The target was a GNAT family N-acetyltransferase from Glutamicibacter. Its binding site combined a short stretch of strand, a glycine-rich loop, a helix bearing proline, tyrosine and lysine side chains, and the C-terminal segment.

Target sequence: MSEIKPVFLPERQRFALDDEGKIIGAAHFRDFDGAAGTERIFFHTTVDEEYGGQGLAGIMVKFALENTIASGAKIVPVCPYVKSYVAKHTEYDQHLVQPTKAHLEILPRG

The starting design was a 76-residue minibinder that met this site with its first two helices and the loop between them.

Starting sequence: SKEERERKELYLRWAWESVRILIQDGYSIEMIEKLIAEYVQMFESEDELIDYLSKYGNEKIKQLFIDVFREVKAAQ

A model of the two together, with the target as the first chain:
């Protein structure tokens, strides 16, 4: 039986979904040095298409946001998935920072 | 500019992938449309948006982006 688990891959700047050694999804981030500490920008969320419809992105994002809060960082929701997640889960409201041009400028290009 | 085009392509790709996941997971169309509205504002015209969407194959999702763009522009 396959057990899919969220994992933290800080060296690759992402949280991921691990299906017995196979990475089948990711929540990509970049850390921004804000005036009041680290602000973690979640800008891209993926789940392999054959794994879709199982709520796996939500499991991964929950893990990612809780890990981020535990590290003392704030959450900057850029990708539409994370935006929708925090809109539905208002327990994260005090940890949110609105995206700015400065945040967007450090994200990967082309 | 080339840099501006590459940035819009990246942002659209990020929005596209999130929308695909949200649809697969059964999220309401109203929430998905609100999220799309934030991304399509970077396009100056419907023709520009259609050009960027030309590399994508899911016609249902393409039309959703176009429909939201039209709604956003009609409200201005």
């Amino acid at each position: 039986m396959s057990e899919i688990k969220p994992v933290f891959l800080p060296e690759r700047q992402r949280f991921a979904l691990d299906d017995e050694g196979k990475i089948i999804g990711a929540a990509h981030f970049r850390d921004f040095d804000g005036a009041a500490g680290t602000e973690r920008i979640f800008f891209h969320t993926t789940v392999d298409e054959e794994y879709g419809g199982q709520g796996l992105a939500g499991i991964m994002v929950k893990f990612a946001l809780e890990n981020t809060i535990a590290s003392g960082a704030k959450i900057v929701p850029v990708c539409p998935y994370v935006k929708s997640y925090v809109a539905k889960h208002t327990e994260y409201d005090q940890h949110l920072v609105q995206p700015t041009k400065a945040h967007l400028e450090i994200l990967p290009r082309g | 500019s080339k840099e501006e085009r590459e940035r819009k392509e990246l942002y659209l790709r990020w929005a596209w992938e999130s929308v695909r996941i949200l649809i697969q997971d059964g999220y309401s169309i109203e929430m998905i449309e609100k999220l799309i509205a934030e991304y399509v504002q970077m396009f100056e015209s419907e023709d520009e948006l259609i050009d960027y969407l030309s590399k994508y194959g899911n016609e249902k999702i393409k039309q959703l982006f176009i429909d939201v763009f039209r709604e956003v522009k009609a409200a201005q």

All structures and outcomes described here were computed, not measured. Each mutant was made from, and compared with, the best design so far, called the working design.

## Mutant 1: L22F

L22, in the binder's first helix, lay against target Y81. Replacing it with phenylalanine was expected to reduce affinity. The ring also reached target P80 and S84, but binder Y27 lost target K88 and binder M31 lost target S84, suggesting that the added bulk displaced its neighbours.

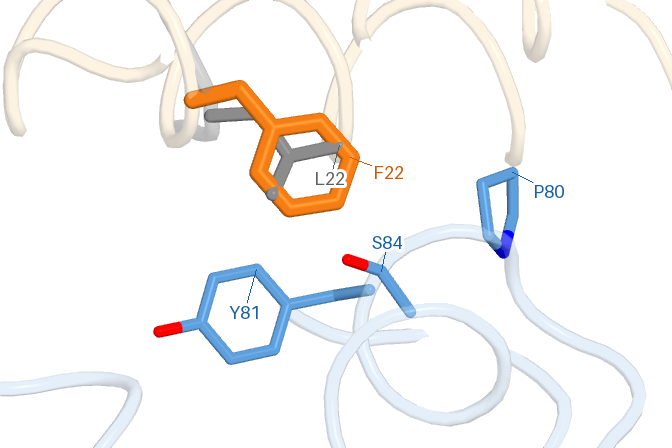
L22F beside target P80, Y81 and S84, with the old side chain gray, the new one orange and target residues blue. Only one of the repeated predictions is pictured each time, with dashes for its possible hydrogen bonds; a bond that most other predictions lack is treated as absent in the text.

## Mutant 2: E38Y

In the second helix, binder E38 formed a salt bridge with target K83. The tyrosine mutant came out behind in the prediction. Its ring still touched that lysine, but probably could not make up for the lost charge pairing.

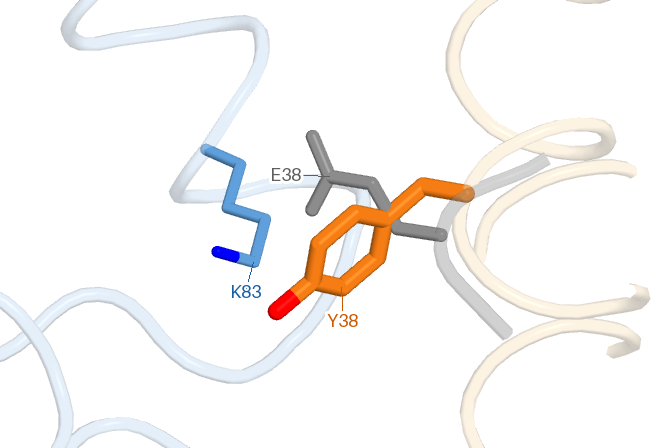
E38Y beside target K83.

## Mutant 3: R7Q

Binder R7, early in the first helix, sat near the similarly charged target R109. Glutamine left predicted affinity about unchanged and was not kept. It made no lasting target contact, so any relief of repulsion apparently counted for little.

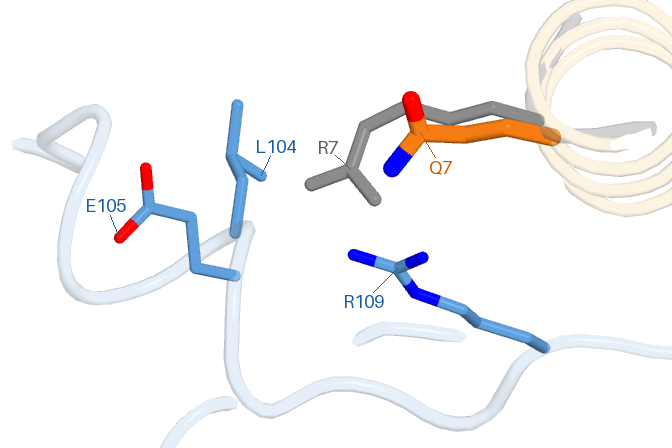
R7Q with target L104, E105 and R109.

## Mutant 4: S18Y

Binder S18, midway along the first helix, touched target P80 and Y81 and hydrogen-bonded to the latter's backbone. With tyrosine there, the modelled interface deteriorated sharply. The binder could no longer be placed reliably, probably because this close approach left no room for a ring.

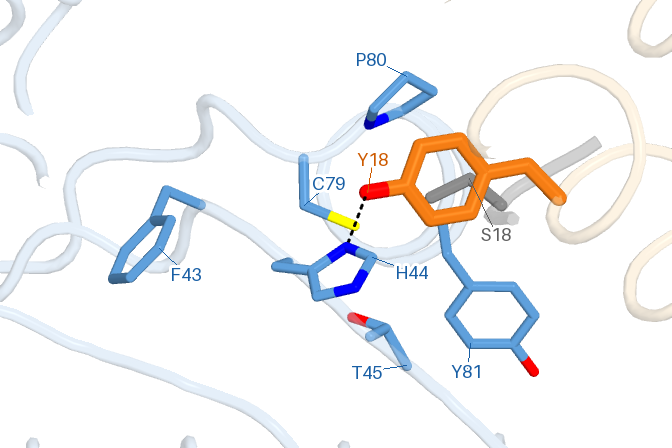
S18Y among target F43 to T45 and C79 to Y81.

## Mutant 5: E38F

Phenylalanine replaced binder E38, the salt-bridge partner of target K83. This mutant was predicted to bind more weakly. The ring rested against the lysine, while binder D25 lost its hydrogen bond to the backbone of target G53. As with tyrosine, the missing charge was the likely cause.

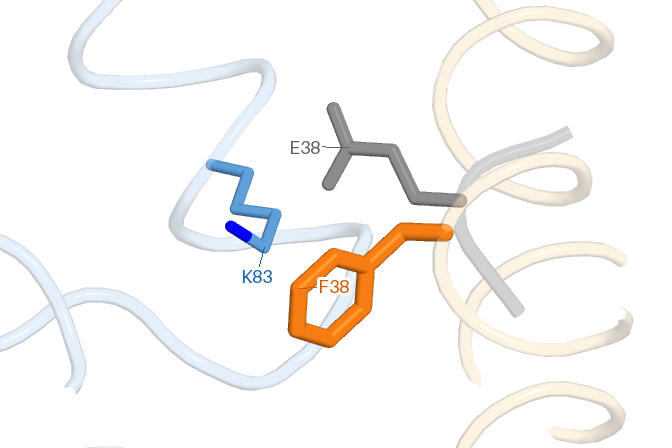
E38F next to target K83.

## Mutant 6: D25E

At the end of the first helix, binder D25 hydrogen-bonded to the backbone of target G53. Lengthening it to glutamate came out level in the prediction, and the working design stayed as it was. The new side chain bonded to target Y81 instead, apparently an even exchange.

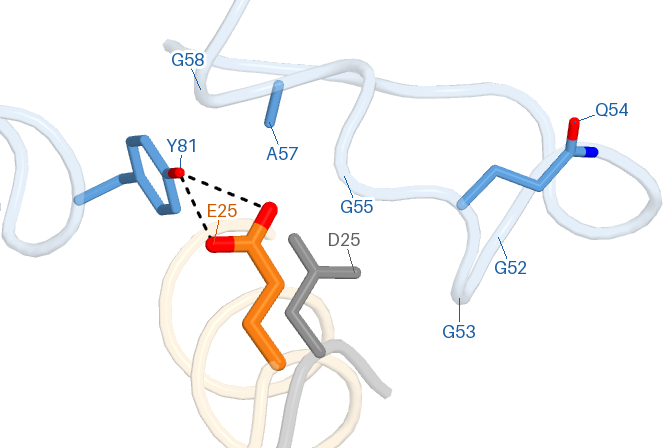
D25E with target G52 to G55 and Y81.

## Mutant 7: R20E

Binder R20, in the first helix, hydrogen-bonded to the backbone of target V47 and touched target E49. Reversing its charge was expected to reduce affinity. Glutamate held no consistent contact, and binder I21 lost touch with target V47. Repulsion from target E49 may have outweighed new hydrogen bonds elsewhere.

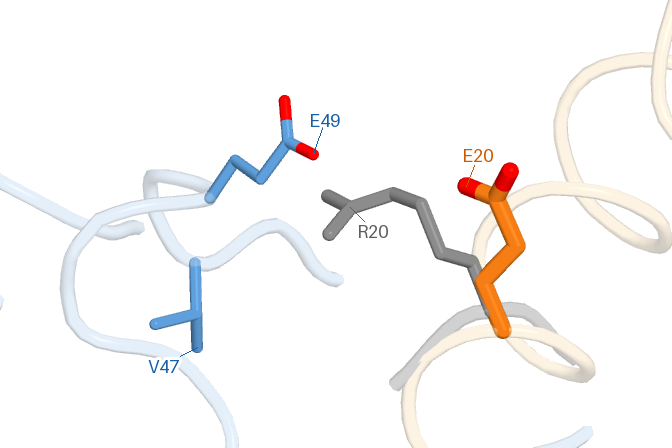
R20E near target V47 and E49.

## Mutant 8: E38N

Binder E38, paired with target K83, became a shorter, neutral asparagine. The modelled interface deteriorated. Asparagine did not stably engage the target, and together with the aromatic replacements this suggested that the position needed a negative charge.

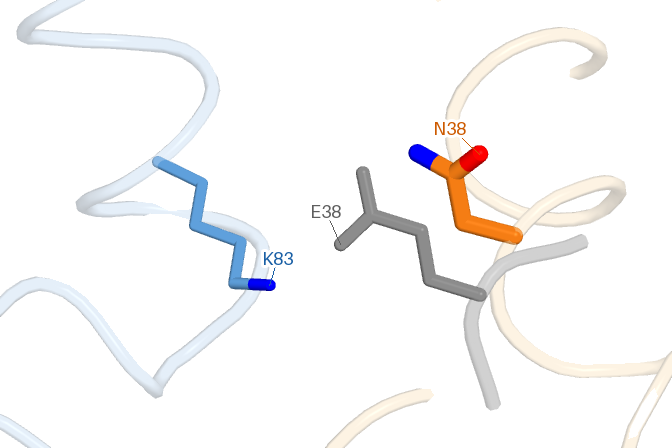
E38N with target K83.

## Mutant 9: I21N+M31E

Binder I21, in the first helix, nestled among target T45, T46, V47 and Y81, while binder M31, in the second, touched target S84. The double mutant came out far behind in the prediction. No dependable bound arrangement emerged. Loss of hydrophobic contact was a plausible cause, although the two mutations' effects could not be separated.

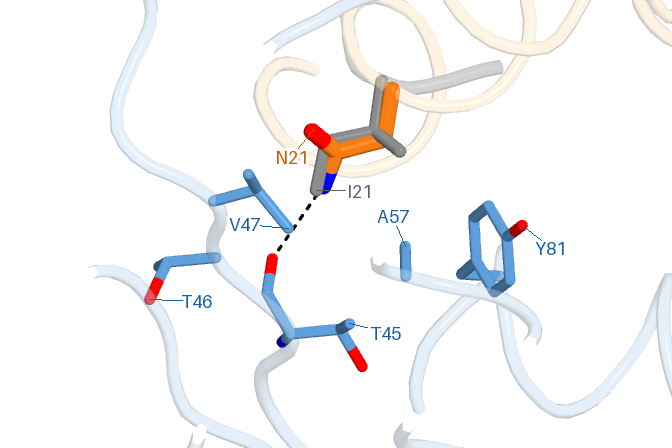
I21N among target T45, T46, V47, A57 and Y81.

## Mutant 10: I21H+L35A

Binder I21, between the target strand and target Y81, became histidine, and binder L35, which met target P80, K83 and S84 from the second helix, became alanine. The mutant was predicted to bind far more tightly and became the working design.

Histidine retained contact with target T46, V47 and Y81 and hydrogen-bonded to the V47 backbone, a bond binder R20 gave up. Alanine still touched target P80 and K83. Binder A15 and L22 gained contact with target P80, and binder Y11 bonded to the backbone of target L104, while binder D25 released target G53. The histidine's hydrogen bond and a closer fit around the proline may both have helped, but neither mutation was tested alone.

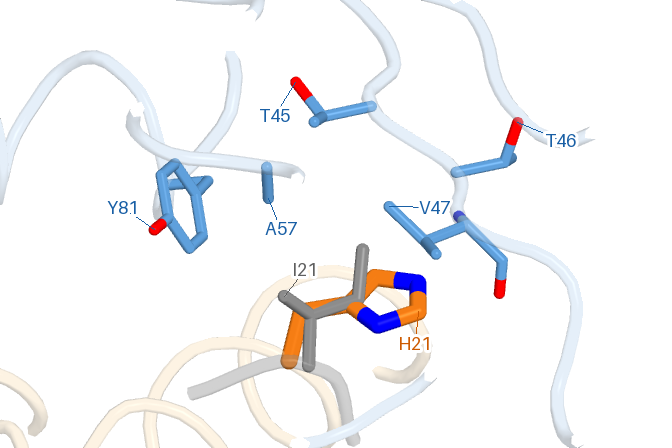
I21H among target T45, T46, V47, A57 and Y81.

## Mutant 11: H21N

Asparagine replaced binder H21, which had touched target T46, V47 and Y81 and bonded to the V47 backbone. The modelled interface deteriorated greatly. Asparagine kept target Y81 but bonded to the backbone of target T45 instead, and binder A15 lost target P80. A hydrogen bond alone seemed insufficient without the ring's size and reach.

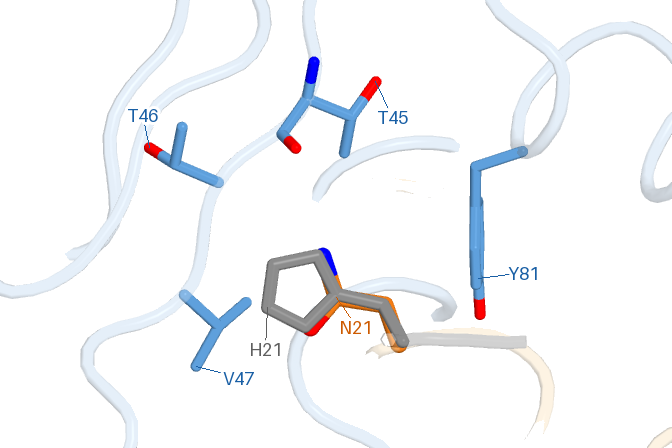
H21N with target T45, T46, V47 and Y81.

## Mutant 12: E17R+L22A

In the binder's first helix, E17 leaned on target H44, and L22 now touched target P80, Y81 and S84. Changing them to arginine and alanine was expected to reduce affinity severely. The binder's position became uncertain. The charge reversal, the lost leucine surface or both could have been responsible.

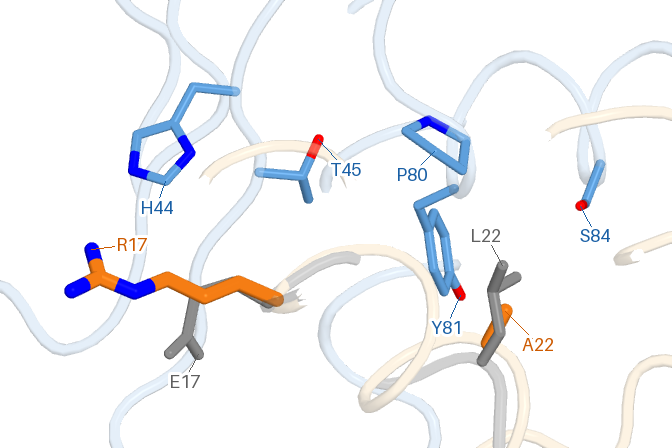
E17R+L22A with target H44, T45, P80, Y81 and S84.

## Mutant 13: D25Y

In the working design, binder D25 touched and hydrogen-bonded to target Y81. The tyrosine mutant was predicted to bind much more weakly. It yielded no trustworthy complex. Since glutamate had been tolerated in the starting design, the ring's bulk or lack of charge was the likely problem.

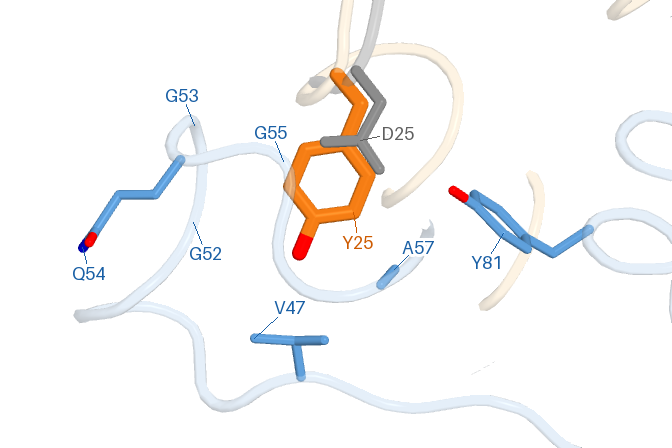
D25Y near target V47, G52 to G55 and Y81.

## Mutant 14: I32L

Binder I32, in the second helix, only grazed target S84. Its isomer leucine came out far behind in the prediction. Leucine made no persistent target contact, and binder Y27 lost target Y81. These small changes did not explain so large an effect, though packing within the binder may have shifted.

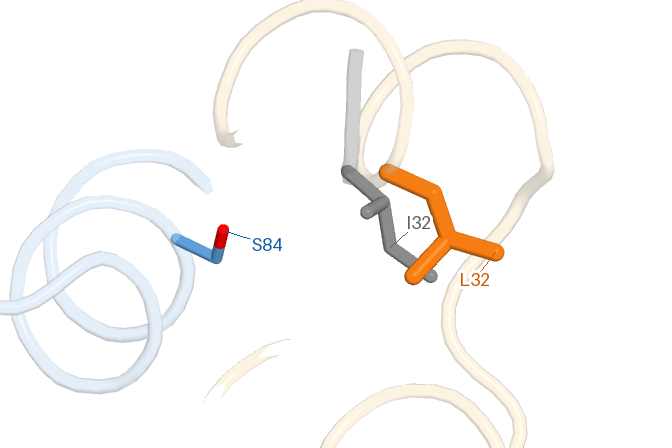
I32L beside target S84.

## Mutant 15: L22M

Methionine replaced binder L22 against target P80, Y81 and S84. The modelled interface deteriorated severely. No reliable placement was found, so new contacts could not be assigned. Taken with the phenylalanine result, this suggested that leucine's shape mattered beyond its hydrophobicity.

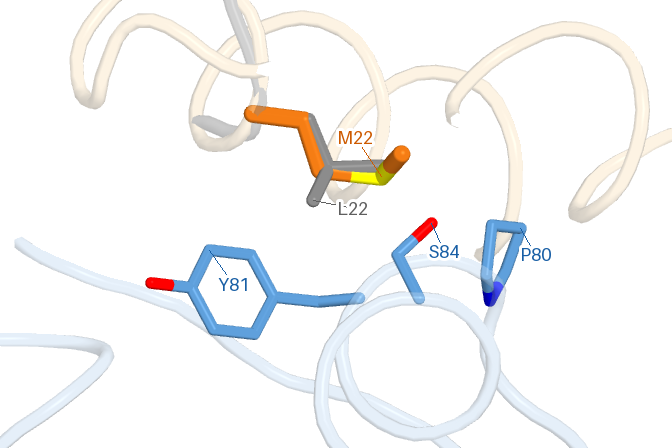
L22M with target P80, Y81 and S84.

## Mutant 16: Y11F

Binder Y11, in the first helix, hydrogen-bonded to the backbone of target L104. Removing its hydroxyl was expected to enhance affinity, and the mutation was carried forward. Phenylalanine settled against target L107, while binder R7 took over the bond to target L104. The exchange probably added hydrophobic contact while keeping that backbone satisfied.

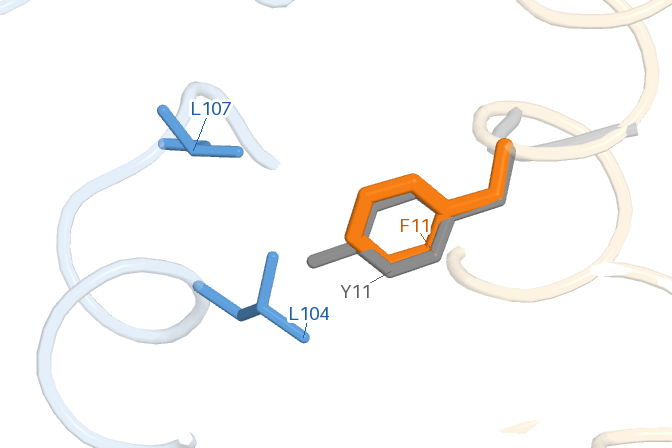
Y11F beside target L104 and L107.

## Mutant 17: S18G

Binder S18 still touched target P80 and Y81 and bonded to the latter's backbone. The glycine mutant came out ahead in the prediction and was kept. Glycine only brushed those residues, but binder M31 gained contact with target S84. Given the result with tyrosine, free space here appeared to be worth more than the hydrogen bond.

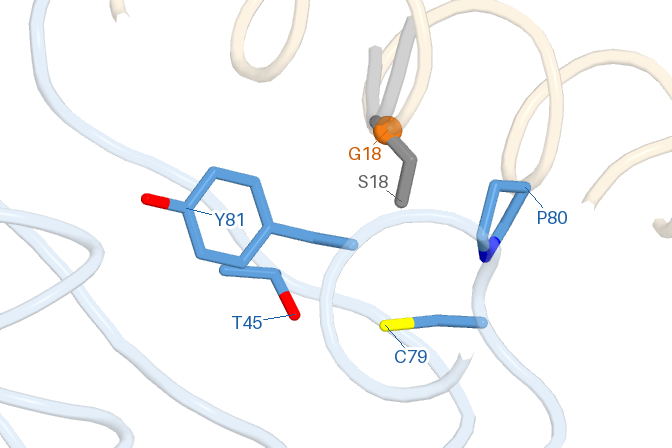
S18G with target T45, C79, P80 and Y81.

## The resulting design

The best design carried Y11F+S18G+I21H+L35A. Its interface was modelled with confidence, and it was predicted to bind far more tightly than the starting design.

Final sequence: SKEERERKELFLRWAWEGVRHLIQDGYSIEMIEKAIAEYVQMFESEDELIDYLSKYGNEKIKQLFIDVFREVKAAQ

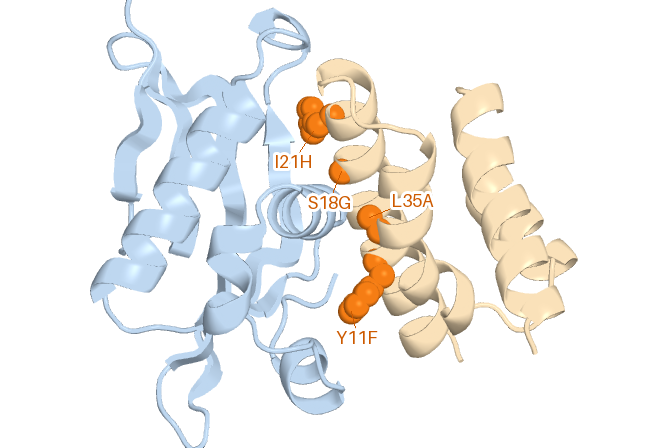
The whole final complex, with the target pale blue, the binder pale orange and side chains that differ from the start as orange spheres.

## What the predictions favored

The predictions favored a binder fitted closely around target P80 and Y81. That meant glycine at binder position 18, leucine at 22, and histidine at 21 reaching the backbone of target V47, introduced together with alanine at 35. They also favored an acidic side chain at binder position 25, isoleucine at 32, and glutamate at 38 opposite target K83. At the target's C-terminal segment, binder F11 supplied hydrophobic contact while binder R7 bonded to the backbone. Binder W14, against target F43 and H44, and binder Y39, bonded to the backbone of target V78, also lined the interface but were never varied.

On the binder, the predictions argued against aromatic rings at 18, 22 and 25, methionine at 22, asparagine at 21, leucine at 32, a negative charge at 20 near target E49, and neutral side chains at 38.